Interviewer: What surface does this minibinder cover on its target, the cyanophage baseplate Pam3 plug gp18 domain-containing protein?

Designer: A patch of loops, hydrophobic strand residues and a short helix with aromatic and acidic side chains. Every structure and outcome here is computed, and none comes from measurement.

Interviewer: The target sequence is MQSKKRLDGERMEAIKFNDANDIVTKVVLDNVQYRIRLTWNAVGEFWTLHLWDNDKKPLCCNLKIVPNFPLLMNHHRPGIPSGELIVLTDLEKITRSSFSNGAASLIYVTEAEFYGETV

The 74-residue starting binder is SKNLSEAEKVKRYRDVLERMREERGDAFLNFLKNMVNLGSDEPLSEEEVLEKAAKKPSASQFMEKMAEYLDSQQ

In silico complex, binder last:
Amino acid sequence: MQSKKRLDGERMEAIKFNDANDIVTKVVLDNVQYRIRLTWNAVGEFWTLHLWDNDKKPLCCNLKIVPNFPLLMNHHRPGIPSGELIVLTDLEKITRSSFSNGAASLIYVTEAEFYGETV
Amino acid sequence: SKNLSEAEKVKRYRDVLERMREERGDAFLNFLKNMVNLGSDEPLSEEEVLEKAAKKPSASQFMEKMAEYLDSQQ
Repeated sequence: MQSKKRLDGERMEAIKFNDANDIVTKVVLDNVQYRIRLTWNAVGEFWTLHLWDNDKKPLCCNLKIVPNFPLLMNHHRPGIPSGELIVLTDLEKITRSSFSNGAASLIYVTEAEFYGETV
Repeated sequence: SKNLSEAEKVKRYRDVLERMREERGDAFLNFLKNMVNLGSDEPLSEEEVLEKAAKKPSASQFMEKMAEYLDSQQ
């Protein structure tokens, strides 16, 4: 079921995640397929995000999820999507259940949508 | 940082918007509008967008973090 979830350039659609401590899902960003892994750190009480290409080659690892701020802002380079991954929430803290219950949502915003058109 | 009034937040967020516009154009404003208005077709002026951002927790935190990021790039 998760393989049917997609982010495209049309809308800010949220990626849905199962209720688990370690989740991998396939997504399409800028018409390229990637894998996103979310891992809950129970000791520190935070989520981390890992971005891999479709061949499971790591592109960005151990990105601590900071809510309401673009996670890729300081990580753009060839192979990384040019847009931004953002976890949106009105909560003070993201909890273990925040993605599965919808209180927090991971969205992808294209480069054009966030930064404007470039060459 | 300190607790800011709504008016102080709007002033700070306007500064962020102006800095992003100088480098990147109006796309950032459109993104912020979508964040505060959740896809509504209601027309909002720039000032109304900033006022809503000051009241919505997700948008406030986003704009405060953007301000910190931009300041750190100097």

Each step changes the parent, meaning the best binder so far. What is the net effect of P57N on binding?

Designer: A large predicted loss. Binder P57, in helix 4, rests against target D90, and with asparagine no reliable bound arrangement emerges. Proline's rigid ring may hold the backbone in a shape that suits this target loop.

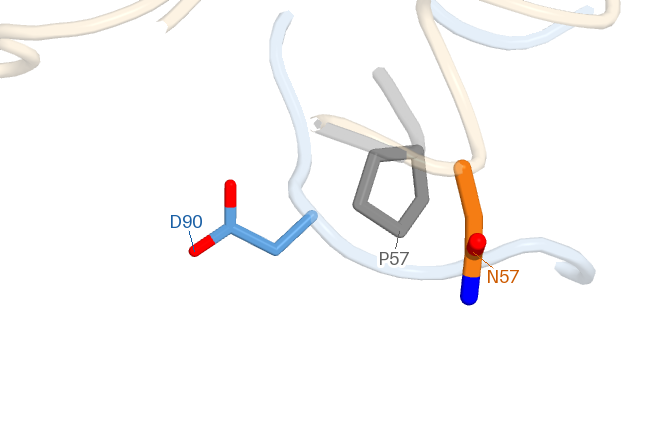
P57N beside target D90, with the old side chain gray, the new one orange and target residues blue. Throughout, dashed lines are the polar contacts of just the one model drawn; the text follows the consensus of the predictions, so the two can differ.

Interviewer: Does R24D leave the target bound more firmly?

Designer: No, far less firmly, by prediction. Binder loop residue R24 lies against target Y115, which aspartate only grazes. The shorter side chain probably lacks the reach to cover that ring.

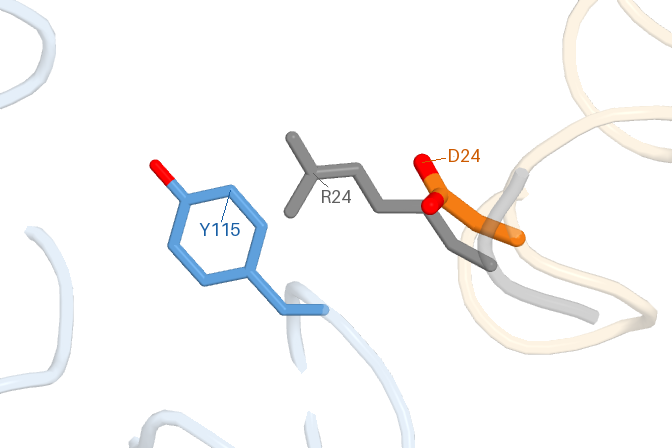
R24D with target Y115.

Interviewer: Does K56D give better affinity than the parent has?

Designer: No, much poorer predicted affinity. Binder K56, in a loop, forms a salt bridge with target D90, while the variant cannot be placed with confidence. Aspartate likely turns an attraction into a repulsion.

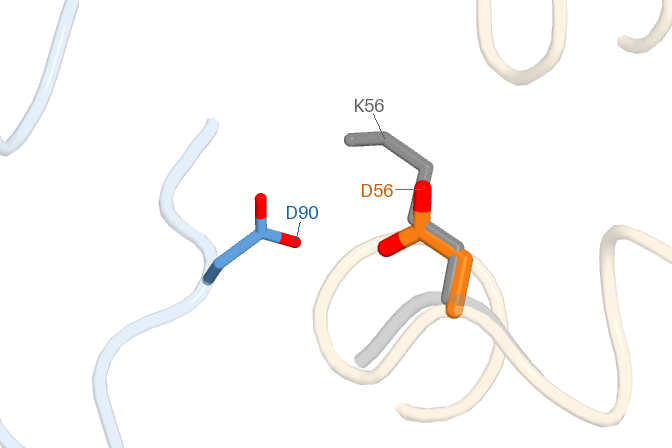
K56D laid onto the parent's pose, with target D90.

Interviewer: How would you classify the P57Y variant?

Designer: Strongly affinity-reducing, as modelled. Proline's contact with target D90 gives way to an uncertain placement. Asparagine and tyrosine both fare badly despite their different sizes, which suggests that proline's backbone constraint matters.

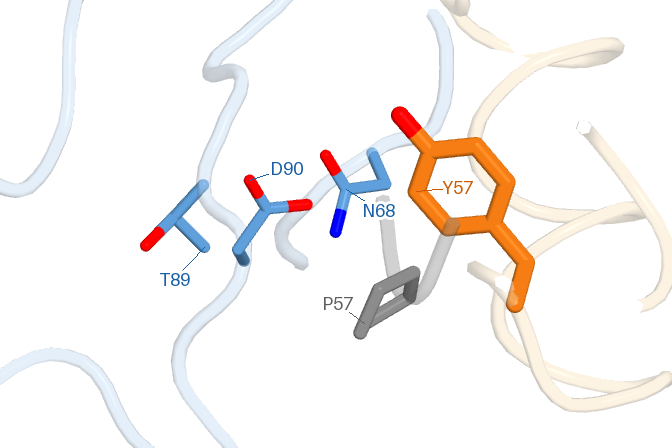
P57Y laid onto the parent's pose, with target N68, T89 and D90.

Interviewer: Is F62I enhancing, neutral or detrimental at the interface?

Designer: Enhancing, in the prediction, so it carries forward. In helix 4, binder F62 touches target N68, P70 and F114; isoleucine keeps N68 and F114. Binder K65 now meets target P70, and binder M66 reaches target F114 and Y115. In exchange, binder F31 leaves target I86, binder S58 stops packing against target D90, and K65 loses its hydrogen bond to the target's P67 backbone. A smaller hydrophobic residue may let its neighbours settle better.

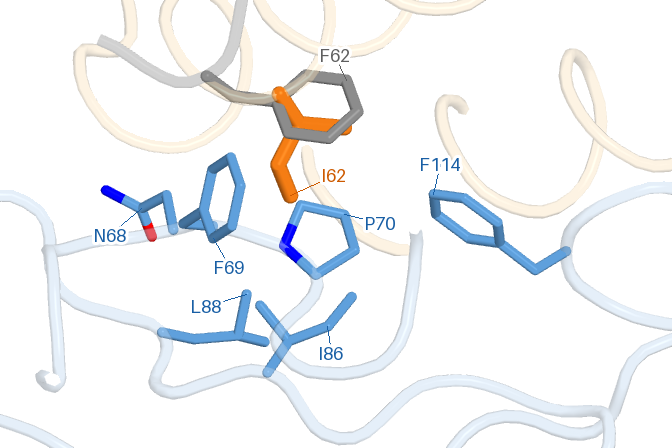
F62I among target N68, F69, P70, I86, L88 and F114.

Interviewer: If we swap in I62R, does the binder hold on any differently?

Designer: Yes, it is expected to lose much of its hold. Isoleucine sits against target N68 and F114, whereas arginine yields no dependable complex. A long, charged side chain is probably hard to bury in this largely hydrophobic spot. I62 stays.

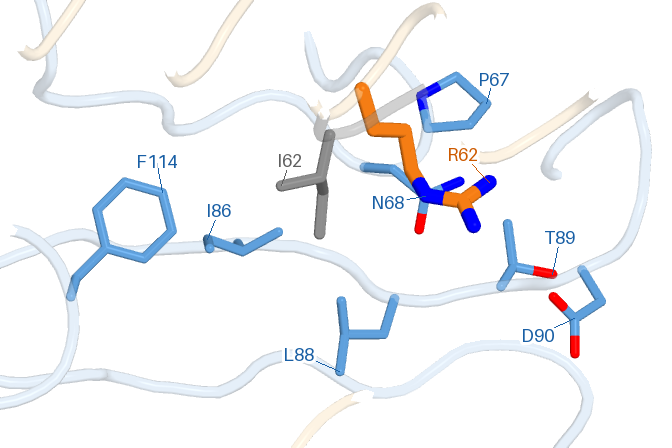
I62R laid onto the parent's pose, with target residues including N68, I86, L88 and F114.

Interviewer: What does S58M do to binding overall?

Designer: It brings a large computed loss. Binder S58, in helix 4, hydrogen-bonds to target D90 through both backbone and side chain. Methionine instead touches target N68, L88 and T89, while binder K56 and P57 lose D90, salt bridge included. The new packing apparently cannot replace that polar network.

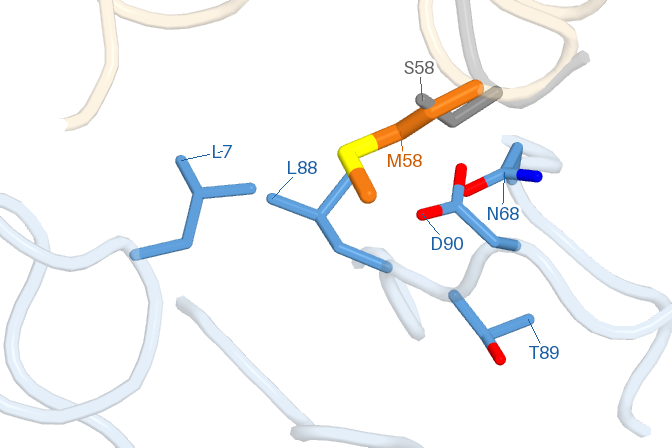
S58M with target L7, N68, L88, T89 and D90.

Interviewer: I'm curious whether Q61S holds the target more firmly.

Designer: No, much less firmly in the model. Binder Q61, in helix 4, lies against target N68 and hydrogen-bonds to it. Serine makes no lasting contact, and the binder shifts, with its M35 meeting target L88. Serine is polar too, but seems too short to reach.

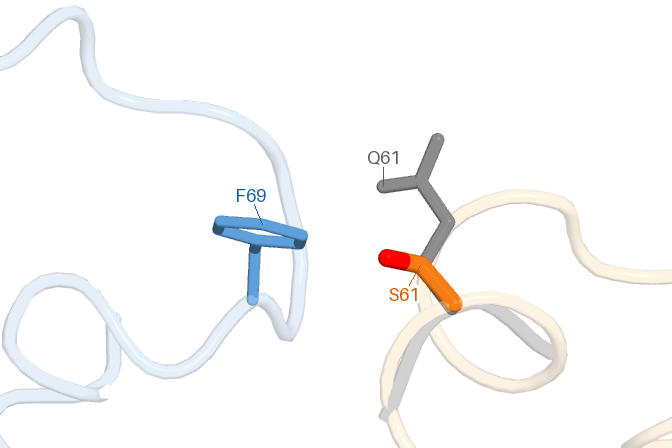
Q61S with target F69, the old binder laid onto the new pose.

Interviewer: Is affinity any better with K11E?

Designer: Yes, predicted affinity is better, and K11E joins F62I in the parent. Neither lysine nor glutamate at this position in binder helix 1 keeps in touch with the target, so the contacts do not explain the gain.

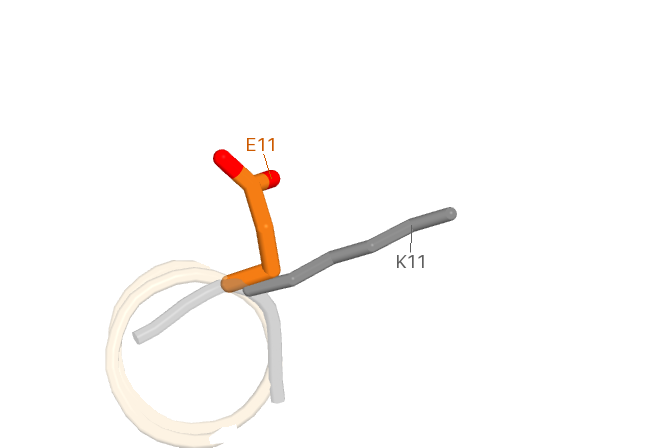
K11E, with no target residue close enough to be drawn.

Interviewer: Would you call S58L affinity-enhancing, affinity-reducing or neutral?

Designer: Sharply affinity-reducing, by prediction. Leucine lacks the hydroxyl that serine offers target D90, and the variant has no convincing placement. Its branched bulk may also crowd the target loop.

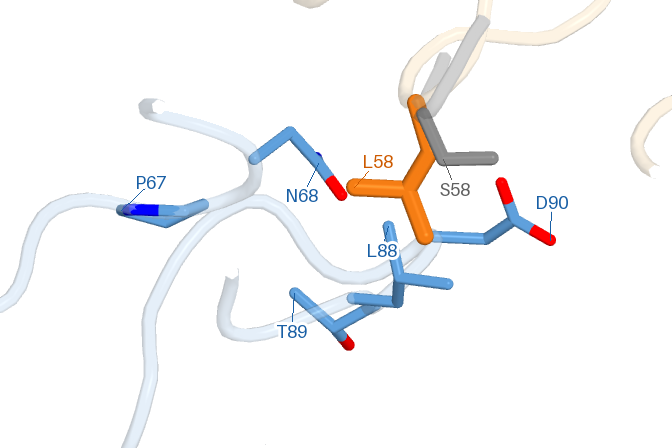
S58L laid onto the parent's pose, with target P67, N68, L88, T89 and D90.

Interviewer: How do you rate the effect of Q61Y on interface affinity?

Designer: Highly detrimental, as computed. Tyrosine trades glutamine's hydrogen bond to target N68 for contact with target F69. The binder shifts: its F31 and M35 gain target I86 and N68, respectively, but target D90 loses packing from binder K56 and P57 and the backbone hydrogen bond with binder S58. With both a smaller and a larger replacement shifting the pose, glutamine plausibly helps align the helix.

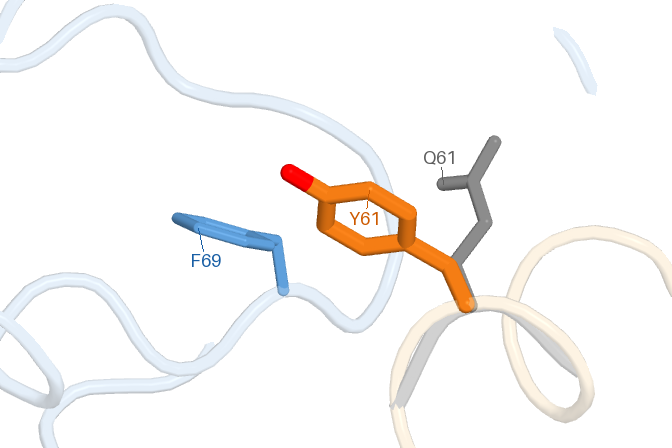
Q61Y with target F69, the old binder laid onto the new pose.

Interviewer: Does swapping in S58R alter the binder's hold?

Designer: Yes, the predicted hold is far weaker. Arginine lies against target N68 and L88, giving up serine's hydrogen bonds to target D90. Binder K65 gains target M73, but binder K56 and P57 come away from D90. Even a charge complementary to aspartate does not help, which points to limited room.

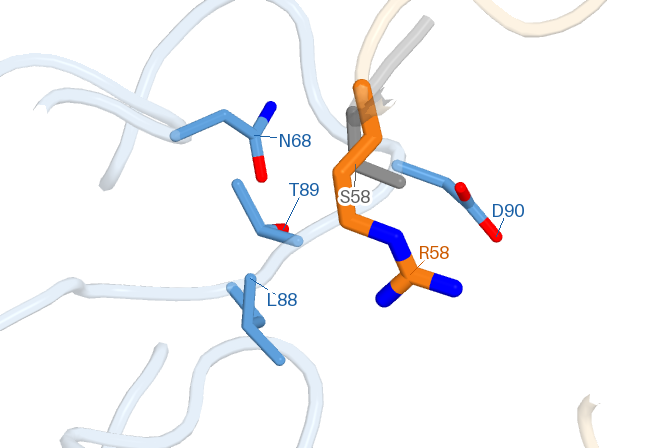
S58R with target N68, L88, T89 and D90.

Interviewer: What is the net effect when the parent takes K65N?

Designer: A net gain in predicted binding, so it is kept alongside F62I and K11E. Binder K65, in helix 4, touches target F69 and P70. Asparagine keeps F69 and hydrogen-bonds to the target's N68 backbone. Binder S58 packs against target D90 again and binder M66 gains target M73, though M66 leaves target Y115 and binder I62 leaves target F114. The short amide may be well placed to pair with the loop's backbone.

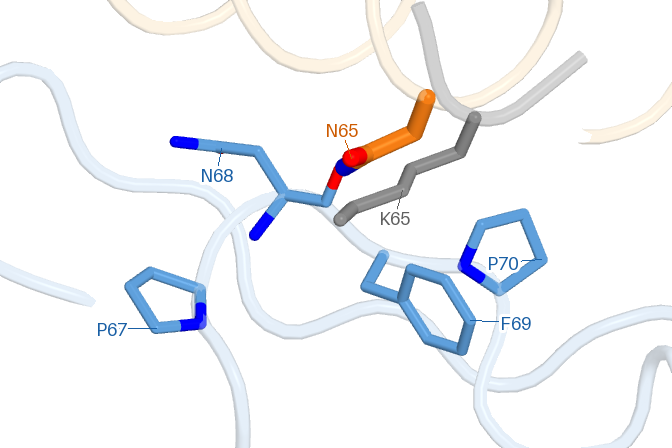
K65N with target P67, N68, F69 and P70.

Interviewer: Is the target bound more firmly with K56N?

Designer: No, it is modelled as far less firmly bound. Lysine's packing and salt bridge with target D90 dwindle to a glancing contact. Binder S58 gains a hydrogen bond to the target's T89 backbone but stops packing against D90. Binder M20 also loses target Y115, and binder R24 loses the salt bridge it makes to target E111 in this parent. Together with K56D, this suggests the position needs lysine's charge and reach.

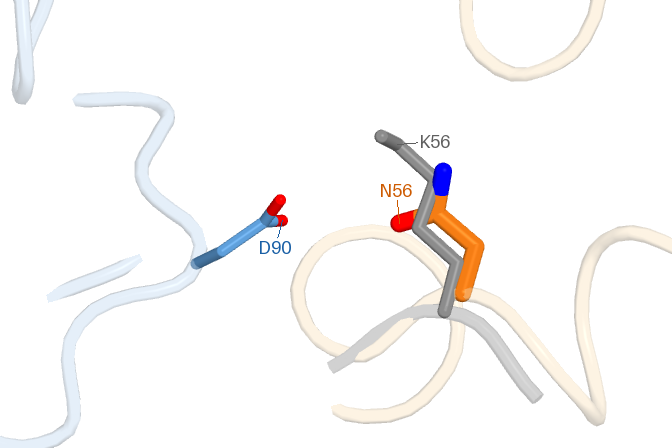
K56N with target D90.

Interviewer: Does S58Y improve on the parent's affinity?

Designer: No, expected affinity is much poorer. Serine nestles against target D90 and hydrogen-bonds to it, while tyrosine leaves the complex poorly defined. Tyrosine has a hydroxyl too, so size is the likelier problem, as with methionine, leucine and arginine.

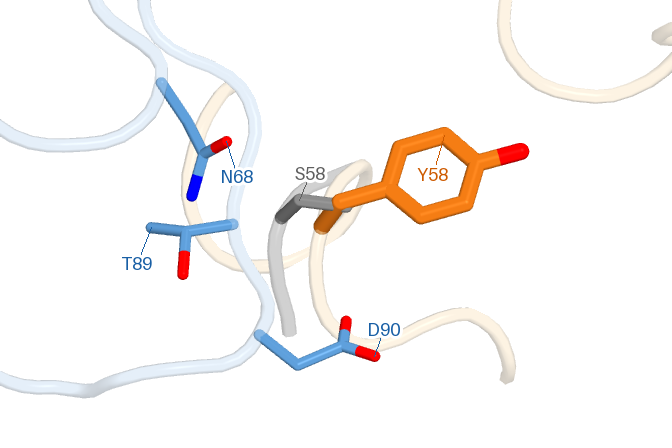
S58Y with target N68, T89 and D90.

Interviewer: Which affinity class does N65M fall into?

Designer: Affinity-reducing, in the prediction. Methionine keeps target F69 and adds target P70, M73 and F114, but forfeits the hydrogen bond to the target's N68 backbone. Binder Y69 gains target Y115. Meanwhile, binder R24 loses its salt bridge to target E111, and binder S58 and M66 lose packing against target D90 and M73, respectively. The hydrogen bond seems worth more than broader hydrophobic contact, and N65 stays.

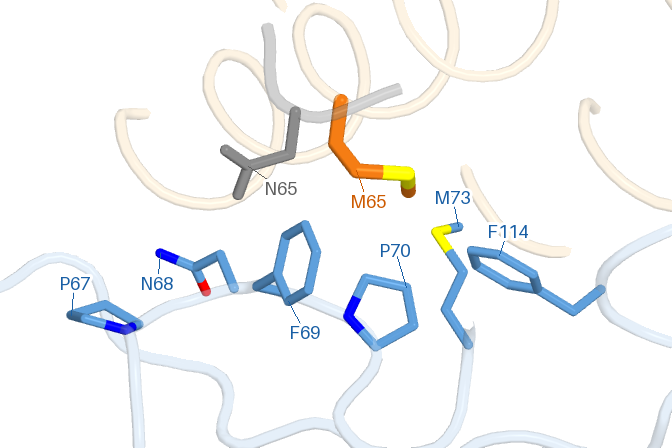
N65M with target P67, N68, F69, P70, M73 and F114.

Interviewer: And is R24T enhancing, neutral or detrimental?

Designer: Detrimental to predicted affinity. In this parent, binder R24 forms a salt bridge with target E111, lies along target Y115, G116 and T118, and hydrogen-bonds to the G116 backbone. Threonine retains only Y115. Binder F31 gains target I86, while binder M20 loses Y115. Like aspartate, threonine presumably lacks the length and positive charge to span this end of the target.

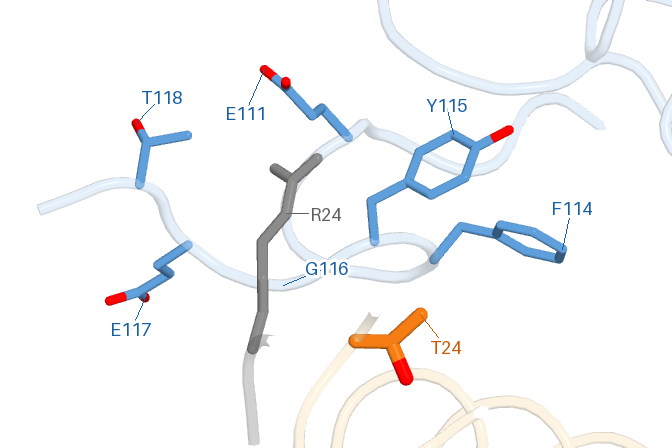
R24T with target residues including E111, Y115, G116 and T118.

Interviewer: With F28I swapped in, does the binder hold on differently?

Designer: Yes, its modelled hold weakens greatly. Binder F28, in helix 2, rests against target F114. Isoleucine still touches it, but the pose shifts and binder S58 loses packing against target D90. The aromatic ring may seat the binder in a way a branched side chain cannot.

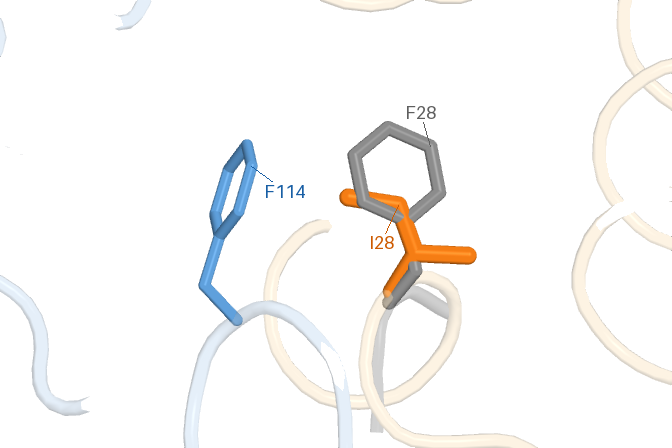
F28I with target F114.

Interviewer: Which design ranks best overall?

Designer: The one carrying F62I, K11E and K65N. It is predicted to bind far better than the start, and its interface is modelled with confidence.

Its sequence is SKNLSEAEKVERYRDVLERMREERGDAFLNFLKNMVNLGSDEPLSEEEVLEKAAKKPSASQIMENMAEYLDSQQ

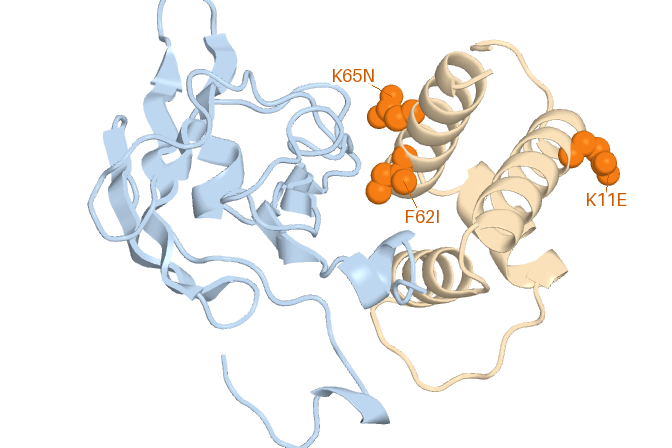
The whole final complex, with the target pale blue, the binder pale orange and the side chains that differ from the start as orange spheres.

Interviewer: So what does this target want from a binder?

Designer: Around target D90, the predictions favor a long, positive side chain at binder position 56, proline at 57 and a small hydrogen-bonding serine at 58. At target N68, they favor amides, with binder Q61 bonding to that residue and binder N65 to its backbone, and the compact, hydrophobic I62 between them.

The hydrophobic surface is covered by binder F28, preferably aromatic, against target F114. Binder F31 adds contact with target V109 and F114, M35 with target M12 and L88, M20 with target Y115, and M66 and Y69 with target M73, though no step tests those binder positions. Near target E111 and Y115, the long, positive binder R24 is favored. Away from the interface, glutamate ranks above lysine at binder position 11.

The predictions argue against bulk at binder position 58, arginine at 62, short acidic or neutral residues at 24 and 56, and replacing P57 or F28. They also disfavor trading the hydrogen bonds at 58, 61 or 65 for extra packing.